# Nanobody mutations against methylated-DNA--protein-cysteine methyltransferase

Target, methylated-DNA--protein-cysteine methyltransferase from Bacillota: MQTTCHYQSPLGDILLVSDEQGVCGLWFEDGRYYADTVEDDAQAGTSPALDQARRWLDEYFAGQAPTWLPPLHVQGTPFQRQVWERLVTIPYGHLVTYGELAKRVAKLRHRTSMSAQAVGNAVGKNHLSLFIPCHRVIGAHGNLTGYGGGLERKIALLELEGHLASDFSWPS

Starting binder, a 116-residue nanobody (VHH): EVQLVESGGGLVQPGRSLTLSCAASGFTISNYVMGWYRQAPGKQRELVAAIDSISAYYADSVKGRFTISRDNAKNSIYLQMNSLRPEDTALYYCAAAKQGSDEEYWGQGTQVTVSS

Co-folded model of the target and the binder:
Amino acid sequence: MQTTCHYQSPLGDILLVSDEQGVCGLWFEDGRYYADTVEDDAQAGTSPALDQARRWLDEYFAGQAPTWLPPLHVQGTPFQRQVWERLVTIPYGHLVTYGELAKRVAKLRHRTSMSAQAVGNAVGKNHLSLFIPCHRVIGAHGNLTGYGGGLERKIALLELEGHLASDFSWPS
Amino acid sequence: EVQLVESGGGLVQPGRSLTLSCAASGFTISNYVMGWYRQAPGKQRELVAAIDSISAYYADSVKGRFTISRDNAKNSIYLQMNSLRPEDTALYYCAAAKQGSDEEYWGQGTQVTVSS
Repeated sequence: MQTTCHYQSPLGDILLVSDEQGVCGLWFEDGRYYADTVEDDAQAGTSPALDQARRWLDEYFAGQAPTWLPPLHVQGTPFQRQVWERLVTIPYGHLVTYGELAKRVAKLRHRTSMSAQAVGNAVGKNHLSLFIPCHRVIGAHGNLTGYGGGLERKIALLELEGHLASDFSWPS
Repeated sequence: EVQLVESGGGLVQPGRSLTLSCAASGFTISNYVMGWYRQAPGKQRELVAAIDSISAYYADSVKGRFTISRDNAKNSIYLQMNSLRPEDTALYYCAAAKQGSDEEYWGQGTQVTVSS
């Protein structure tokens, strides 16, 4: 049984979802793939996992780097989970390119290379925004690529984490 | 062949308006973050405005004066520049970044000069 609640963030409404194993969804309103894994029988309410998720969000939006995570139930293909596992390792205030992420996933899979497009597709299907920090992945040369919550939110999250707008200018 | 072709630059007086256009070919802009960058002589290239399917972003220096828009049917983006100032003088570039990848494309730029 999935339990849902809403969290009012400075960047708009967040839908949170948990099940018996942990938090299984976090989406900003109007974002890509919004609530795509929410089951028809999900019910509004509270849970211990959702309470922890809300406390984590309180810390995060206060400008602090939380040193913990609520229990997560990460749902996806084996490949998607490997990509998301690598995303979780990107520290607060740091950035990784899609190419570098692909190298890390290739290493995890004992390969010399990986399709950057396949890795990028998995990044975009992240169901646990913020907890799995896909917003910390950028294009080569610092360009801003897409984010499930939209470009404006991506920039705001990165600025919250200490980045400057100049960090996203492409070098000439 | 992928191309981004900017147009609409020129010499204008302070306080006036200008509209830049960027026509894309060889790909469909709907799956890209599209943006306008500018570079003044001796300065770093800076992001002016960007747009995806959800939202637009504006640099603080242009908020309230510039508007980015997209027309998927014409496969084009635009930059409406109002209340132009001498410090807006720069070479303006159209750029496209494919969502979820390192793939990026650039135009050759169009010059905007704001001078009495």

The site centered on the target loop from I138 to G150, flanked by helices carrying Y98 and L151. In the starting binder, V33 of CDR1 and several CDR2 residues gathered around target L151, CDR3 reached target Y98, A140 and H141, and framework Y37 rested on target W170. Numbering is sequential along each chain and follows no antibody scheme.

Each trial mutated the template, meaning the best design up to that point. All structures and effects on binding were computed, and none was tested by experiment.

## Trial 1: V33->L + D102->E

With V33->L + D102->E, the nanobody was predicted to bind much less strongly. In the template, V33 lay against target T145 and L151, while D102 hydrogen-bonded to the backbone of target Y98, G99 and A140. Both mutations kept the chemistry but lengthened the side chain, which may have spoiled a close fit. The variant could not be placed reliably on the target and was dropped.

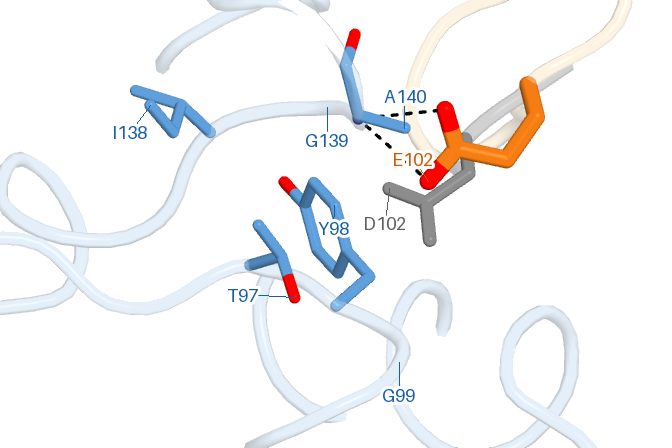
Binder D102->E near target Y98, G99 and A140, with the old side chain gray, the new one orange and target residues blue. Dashes in these pictures mark polar contacts in a single prediction; only those that persist from model to model count as bonds in the text.

## Trial 2: G100->I + D102->P

G100->I + D102->P was annotated as strongly reducing predicted affinity, and the template stayed. In CDR3, G100 had only grazed the target around Y98 and G120. Isoleucine added branched bulk there, while proline removed the carboxylate that D102 had presented to the target backbone. No dependable complex emerged, and the two effects could not be separated.

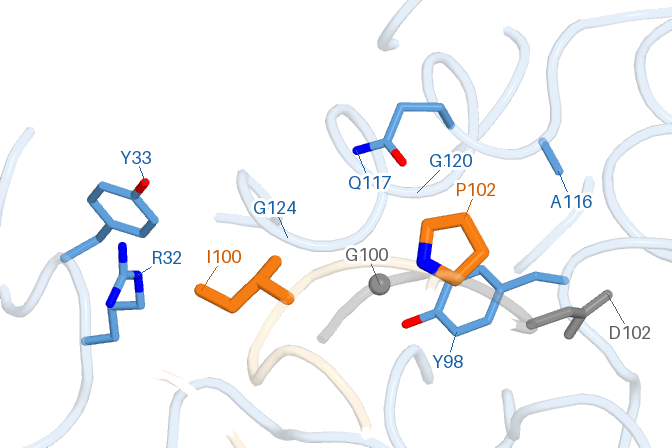
Binder G100->I + D102->P with target Y98, A116, Q117 and G120.

## Trial 3: V33->I

The V33->I variant was built from the template and was the weaker binder in the model. Isoleucine kept valine's contacts with target T145 and L151 and also reached G146, so lost contacts did not explain the result. The space beside the target loop may simply have suited the smaller residue. Valine was retained.

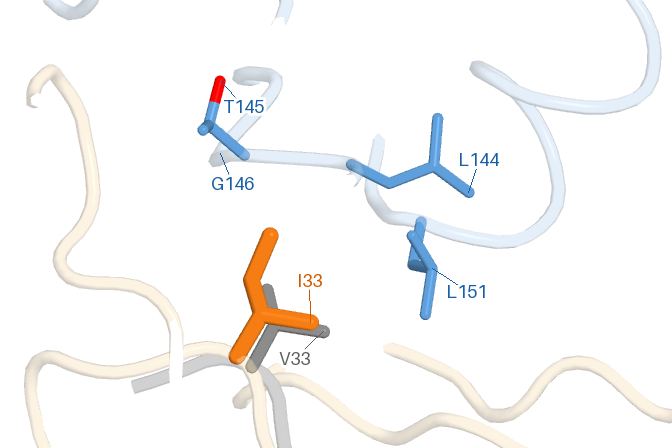
Binder V33->I beside target L144, T145, G146 and L151.

## Trial 4: A50->S + K98->L

A50->S + K98->L appeared highly detrimental to predicted binding and was discarded. A50 in CDR2 had brushed target L151, and K98 in CDR3 had skimmed target Q117 and T145. The pair put a hydroxyl near a hydrophobic side chain and removed a positive charge. With such light original contacts and no trustworthy placement of the variant, the cause remained unclear.

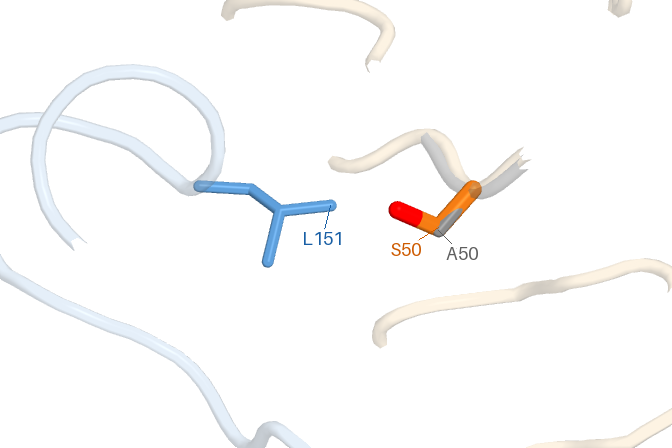
Binder A50->S near target L151, with the variant superposed on the earlier design's pose.

## Trial 5: I51->F + Y57->L

If I51->F + Y57->L were introduced, binding was expected to weaken sharply. In CDR2, I51 had made only glancing contact with target L151, whereas Y57 had covered target L151 and I155. Losing that aromatic surface or crowding CDR2 with phenylalanine could have been responsible, but the modeled complex was too uncertain to tell. The template was unchanged.

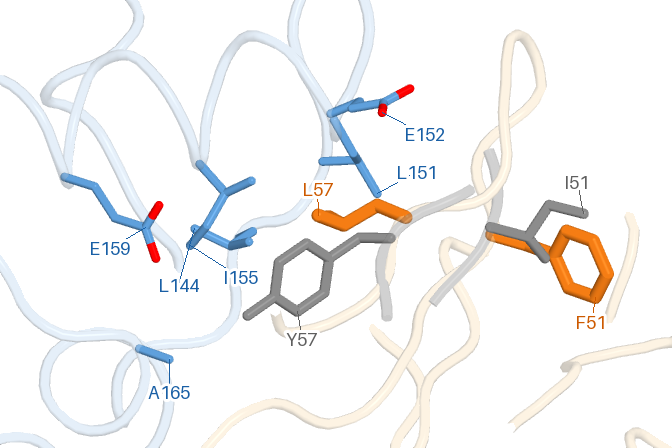
Binder I51->F + Y57->L with target L144, L151, E152 and I155.

## Trial 6: G100->H

The binder bearing G100->H outperformed the template in predicted binding. Glycine, lacking a side chain, had scarcely met the target. Histidine hydrogen-bonded to target Y98 and nestled against Y98, G120, G124 and G146, while binder A97 gained contact with target T145. The target glycines probably left a hollow that suited a flat, polar ring. This variant became the template.

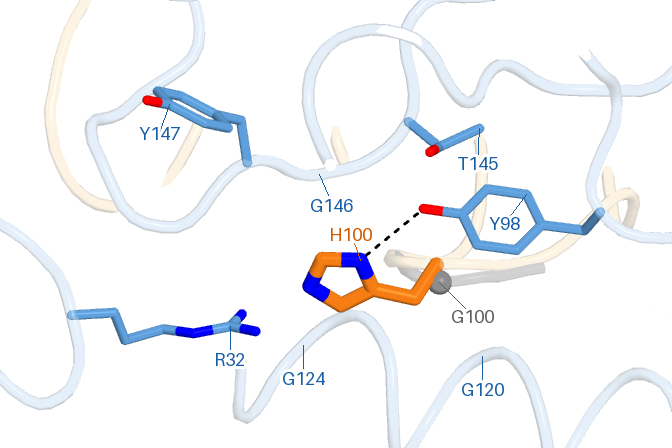
Binder G100->H among target Y98, G120, G124 and G146.

## Trial 7: S53->D + Y58->I

Once mutated by S53->D + Y58->I, the nanobody was predicted to bind more strongly. Neither CDR2 position had contacted the target consistently. I58 still did not, but D53 formed a salt bridge with target R32, as did binder D52. Binder Y37 gained a hydrogen bond to target N143, while D52 lost its bond to the target L151 backbone and binder I54 left target G31 and G149.

Charge pairing with the arginine was the likeliest explanation, although neither mutation was tried alone. Both were carried forward.

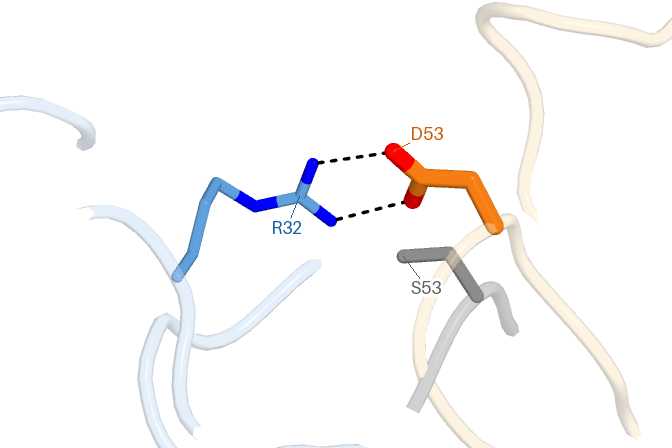
Binder S53->D beside target R32.

## Trial 8: I54->F + E104->D

The computed annotation for I54->F + E104->D was affinity-enhancing. In CDR2, I54 had leaned on target R32, whereas phenylalanine spread across G31, R32, G149 and G150. In CDR3, the shorter D104 preserved glutamate's hydrogen bonds to target H141 and N143. Binder V33 and Y57 gained contact with target L144 and L151, respectively, and binder D52 lost its salt bridge.

Glycines expose backbone on which an aromatic ring can lie, which plausibly helped, though the share of each mutation was unknown. Both entered the template.

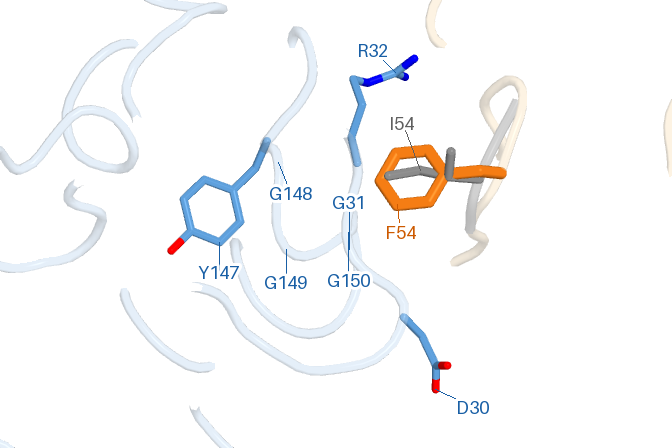
Binder I54->F with target G31, R32, G149 and G150.

## Trial 9: Q99->R

Built from the new template, the Q99->R variant was modeled as neither a stronger nor a weaker binder. Q99 in CDR3 had lightly touched target R32 and T145. Arginine pressed against R32, bringing two positive charges together, so repulsion may have canceled the added contact. It was not adopted.

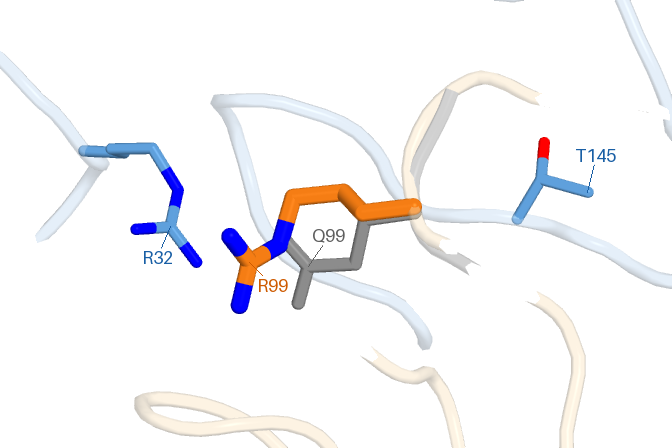
Binder Q99->R near target R32 and T145.

## Trial 10: A56->S

A56->S appeared inconsequential for predicted binding. Alanine and serine alike sat at the fringe of target L151 and E152, where the new CDR2 hydroxyl found no steady partner. Elsewhere, binder F54 reached target G148 and binder Q99 bonded to target R32, while binder H100 slipped off target G146. The template kept alanine.

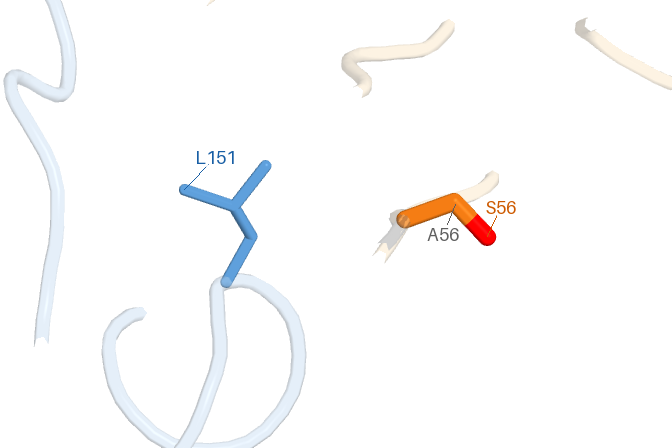
Binder A56->S near target L151.

## Trial 11: V33->M + A97->H

Introducing V33->M + A97->H was expected to weaken binding, and the pair was set aside. Methionine met target L144, T145 and L151, just as valine had. In CDR3, H97 kept alanine's contact with target N143 and added a hydrogen bond to it, but binder Y37 lost its own bond to N143, and binder Y57 came away from target L151. Excess bulk at binder position 33 would agree with trial 3, though histidine could also have contributed.

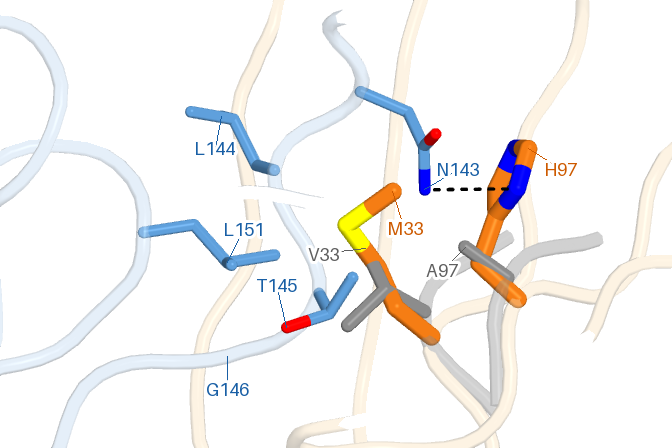
Binder V33->M + A97->H with target N143, L144, T145 and L151.

## Trial 12: A97->N

The binder bearing A97->N performed like the template in the predictions and did not replace it. Asparagine hydrogen-bonded to target N143, which alanine had merely rested against. However, the bonds from binder Y37 to N143 and from the binder H100 backbone to target T145 disappeared. The mutation seemed to trade interactions without a net gain.

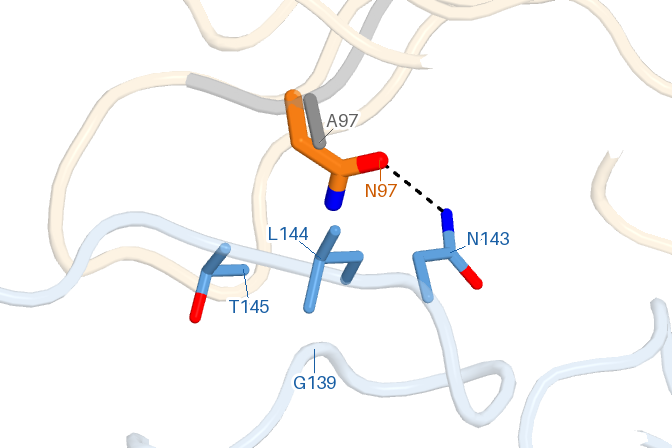
Binder A97->N with target G139, N143, L144 and T145.

## Trial 13: D53->F + K98->R

With D53->F + K98->R, the nanobody was predicted to bind far less strongly, so the template stood. Phenylalanine could not supply D53's salt bridge to target R32, while arginine conserved the charge of binder K98 at the edge of target Q117 and T145. Loss of the acid was the more obvious suspect, but there was no credible complex to confirm it.

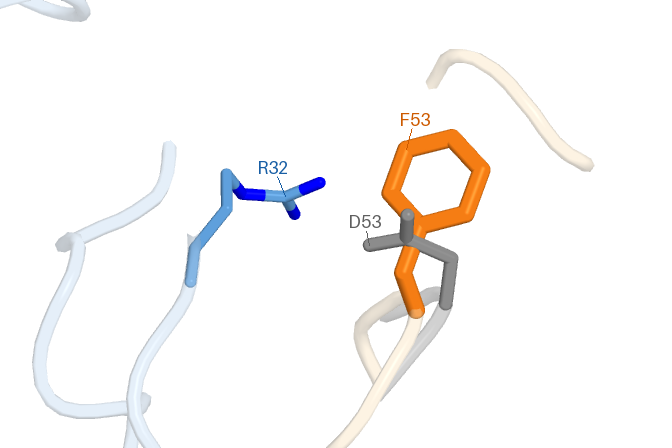
Binder D53->F near target R32, with the variant superposed on the earlier design's pose.

## Trial 14: D52->W + K98->N

D52->W + K98->N was annotated as severely reducing computed affinity and was not kept. Binder D52 had sat against target L151, where a large indole may not have fitted. The model gave no reliable arrangement for the variant. Every pair that replaced binder K98 had fared badly, so a role for that lysine could not be excluded despite its faint contacts.

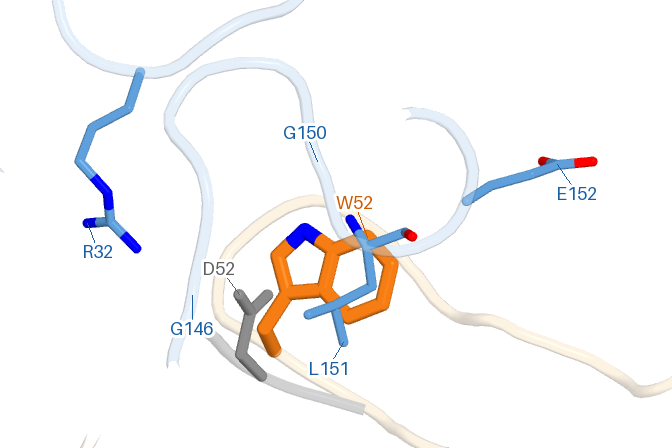
Binder D52->W near target R32, G150 and L151, with the variant overlaid on the earlier design's pose.

## Trial 15: D53->Q + S101->N

The D53->Q + S101->N variant was by far the weaker binder in the model, and the template remained. Neutral glutamine lost the salt bridge to target R32, and N101 in CDR3 gave up serine's light contacts with target Y98, G139 and T145. Binder V33, F54 and H100 also lost contacts. Together with trials 7 and 13, this suggested that the charge on D53 mattered, although it was never varied alone.

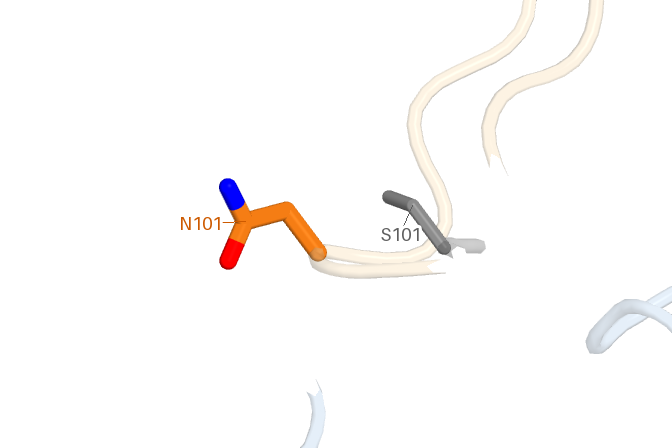
Binder S101->N, with the old binder overlaid on the new pose and no target residue near enough to draw.

## Trial 16: D102->P + D104->S

D102->P + D104->S appeared detrimental to predicted binding and was dropped. Proline touched target A116 in place of aspartate's hydrogen bonds to the backbone of target Y98, G99 and A140. Serine hardly reached target H141 and bonded to neither it nor N143. A new bond from binder S101 to target Q117 apparently did not make up for the two CDR3 carboxylates.

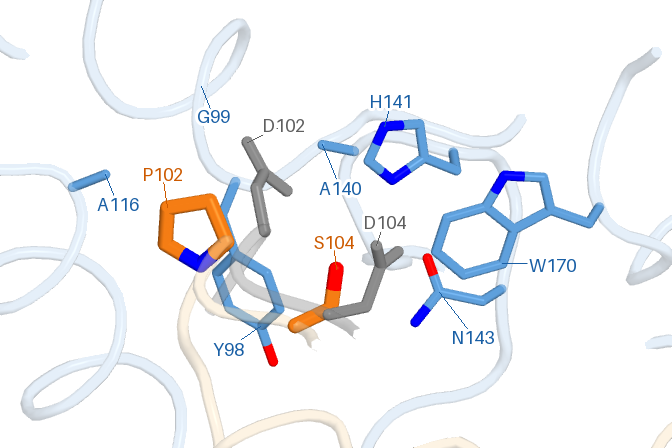
Binder D102->P + D104->S with target Y98, A116, A140, H141 and N143.

## Final design: S53->D + I54->F + Y58->I + G100->H + E104->D

The best design came from trial 8: EVQLVESGGGLVQPGRSLTLSCAASGFTISNYVMGWYRQAPGKQRELVAAIDDFSAYIADSVKGRFTISRDNAKNSIYLQMNSLRPEDTALYYCAAAKQHSDEDYWGQGTQVTVSS

It was predicted to bind far better than the starting nanobody, and its interface was modeled with confidence.

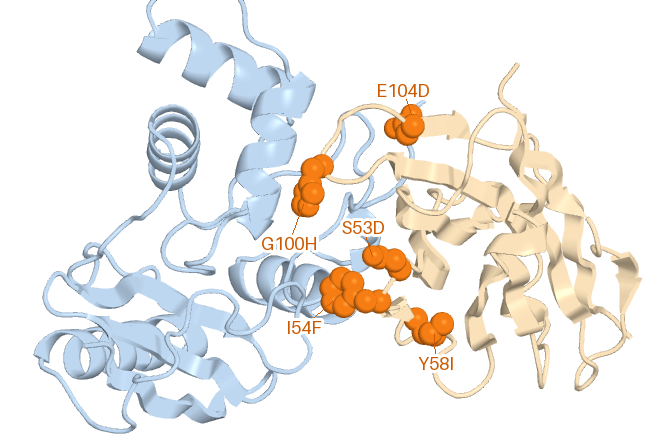
The final complex, with the target pale blue, the binder pale orange and side chains that differ from the start as orange spheres.

## What the predictions favored

In CDR3, the predictions favored histidine at 100, between target Y98 and the nearby glycines, and aspartates at 102 and 104, facing the target backbone and the H141/N143 pair. In CDR2, they favored an acid at 53 opposite target R32 and an aromatic ring at 54 over the glycine-rich loops, though each arrived with a second mutation. Binder V33, D52, S55 and Y57 enclosed target L151. From the framework, Y37 bonded to target N143, K63 paired with target E152, and R45 and W106 lay against target W170.

The changes to avoid were a larger side chain at binder position 33 and, judging from paired mutations only, replacing D53 or D102, adding bulk at 51 or 52, removing the Y57 ring or the acid at 104, or altering A50 or K98. A positive charge beside target R32 or a new hydrogen bond that displaced existing ones brought no predicted gain.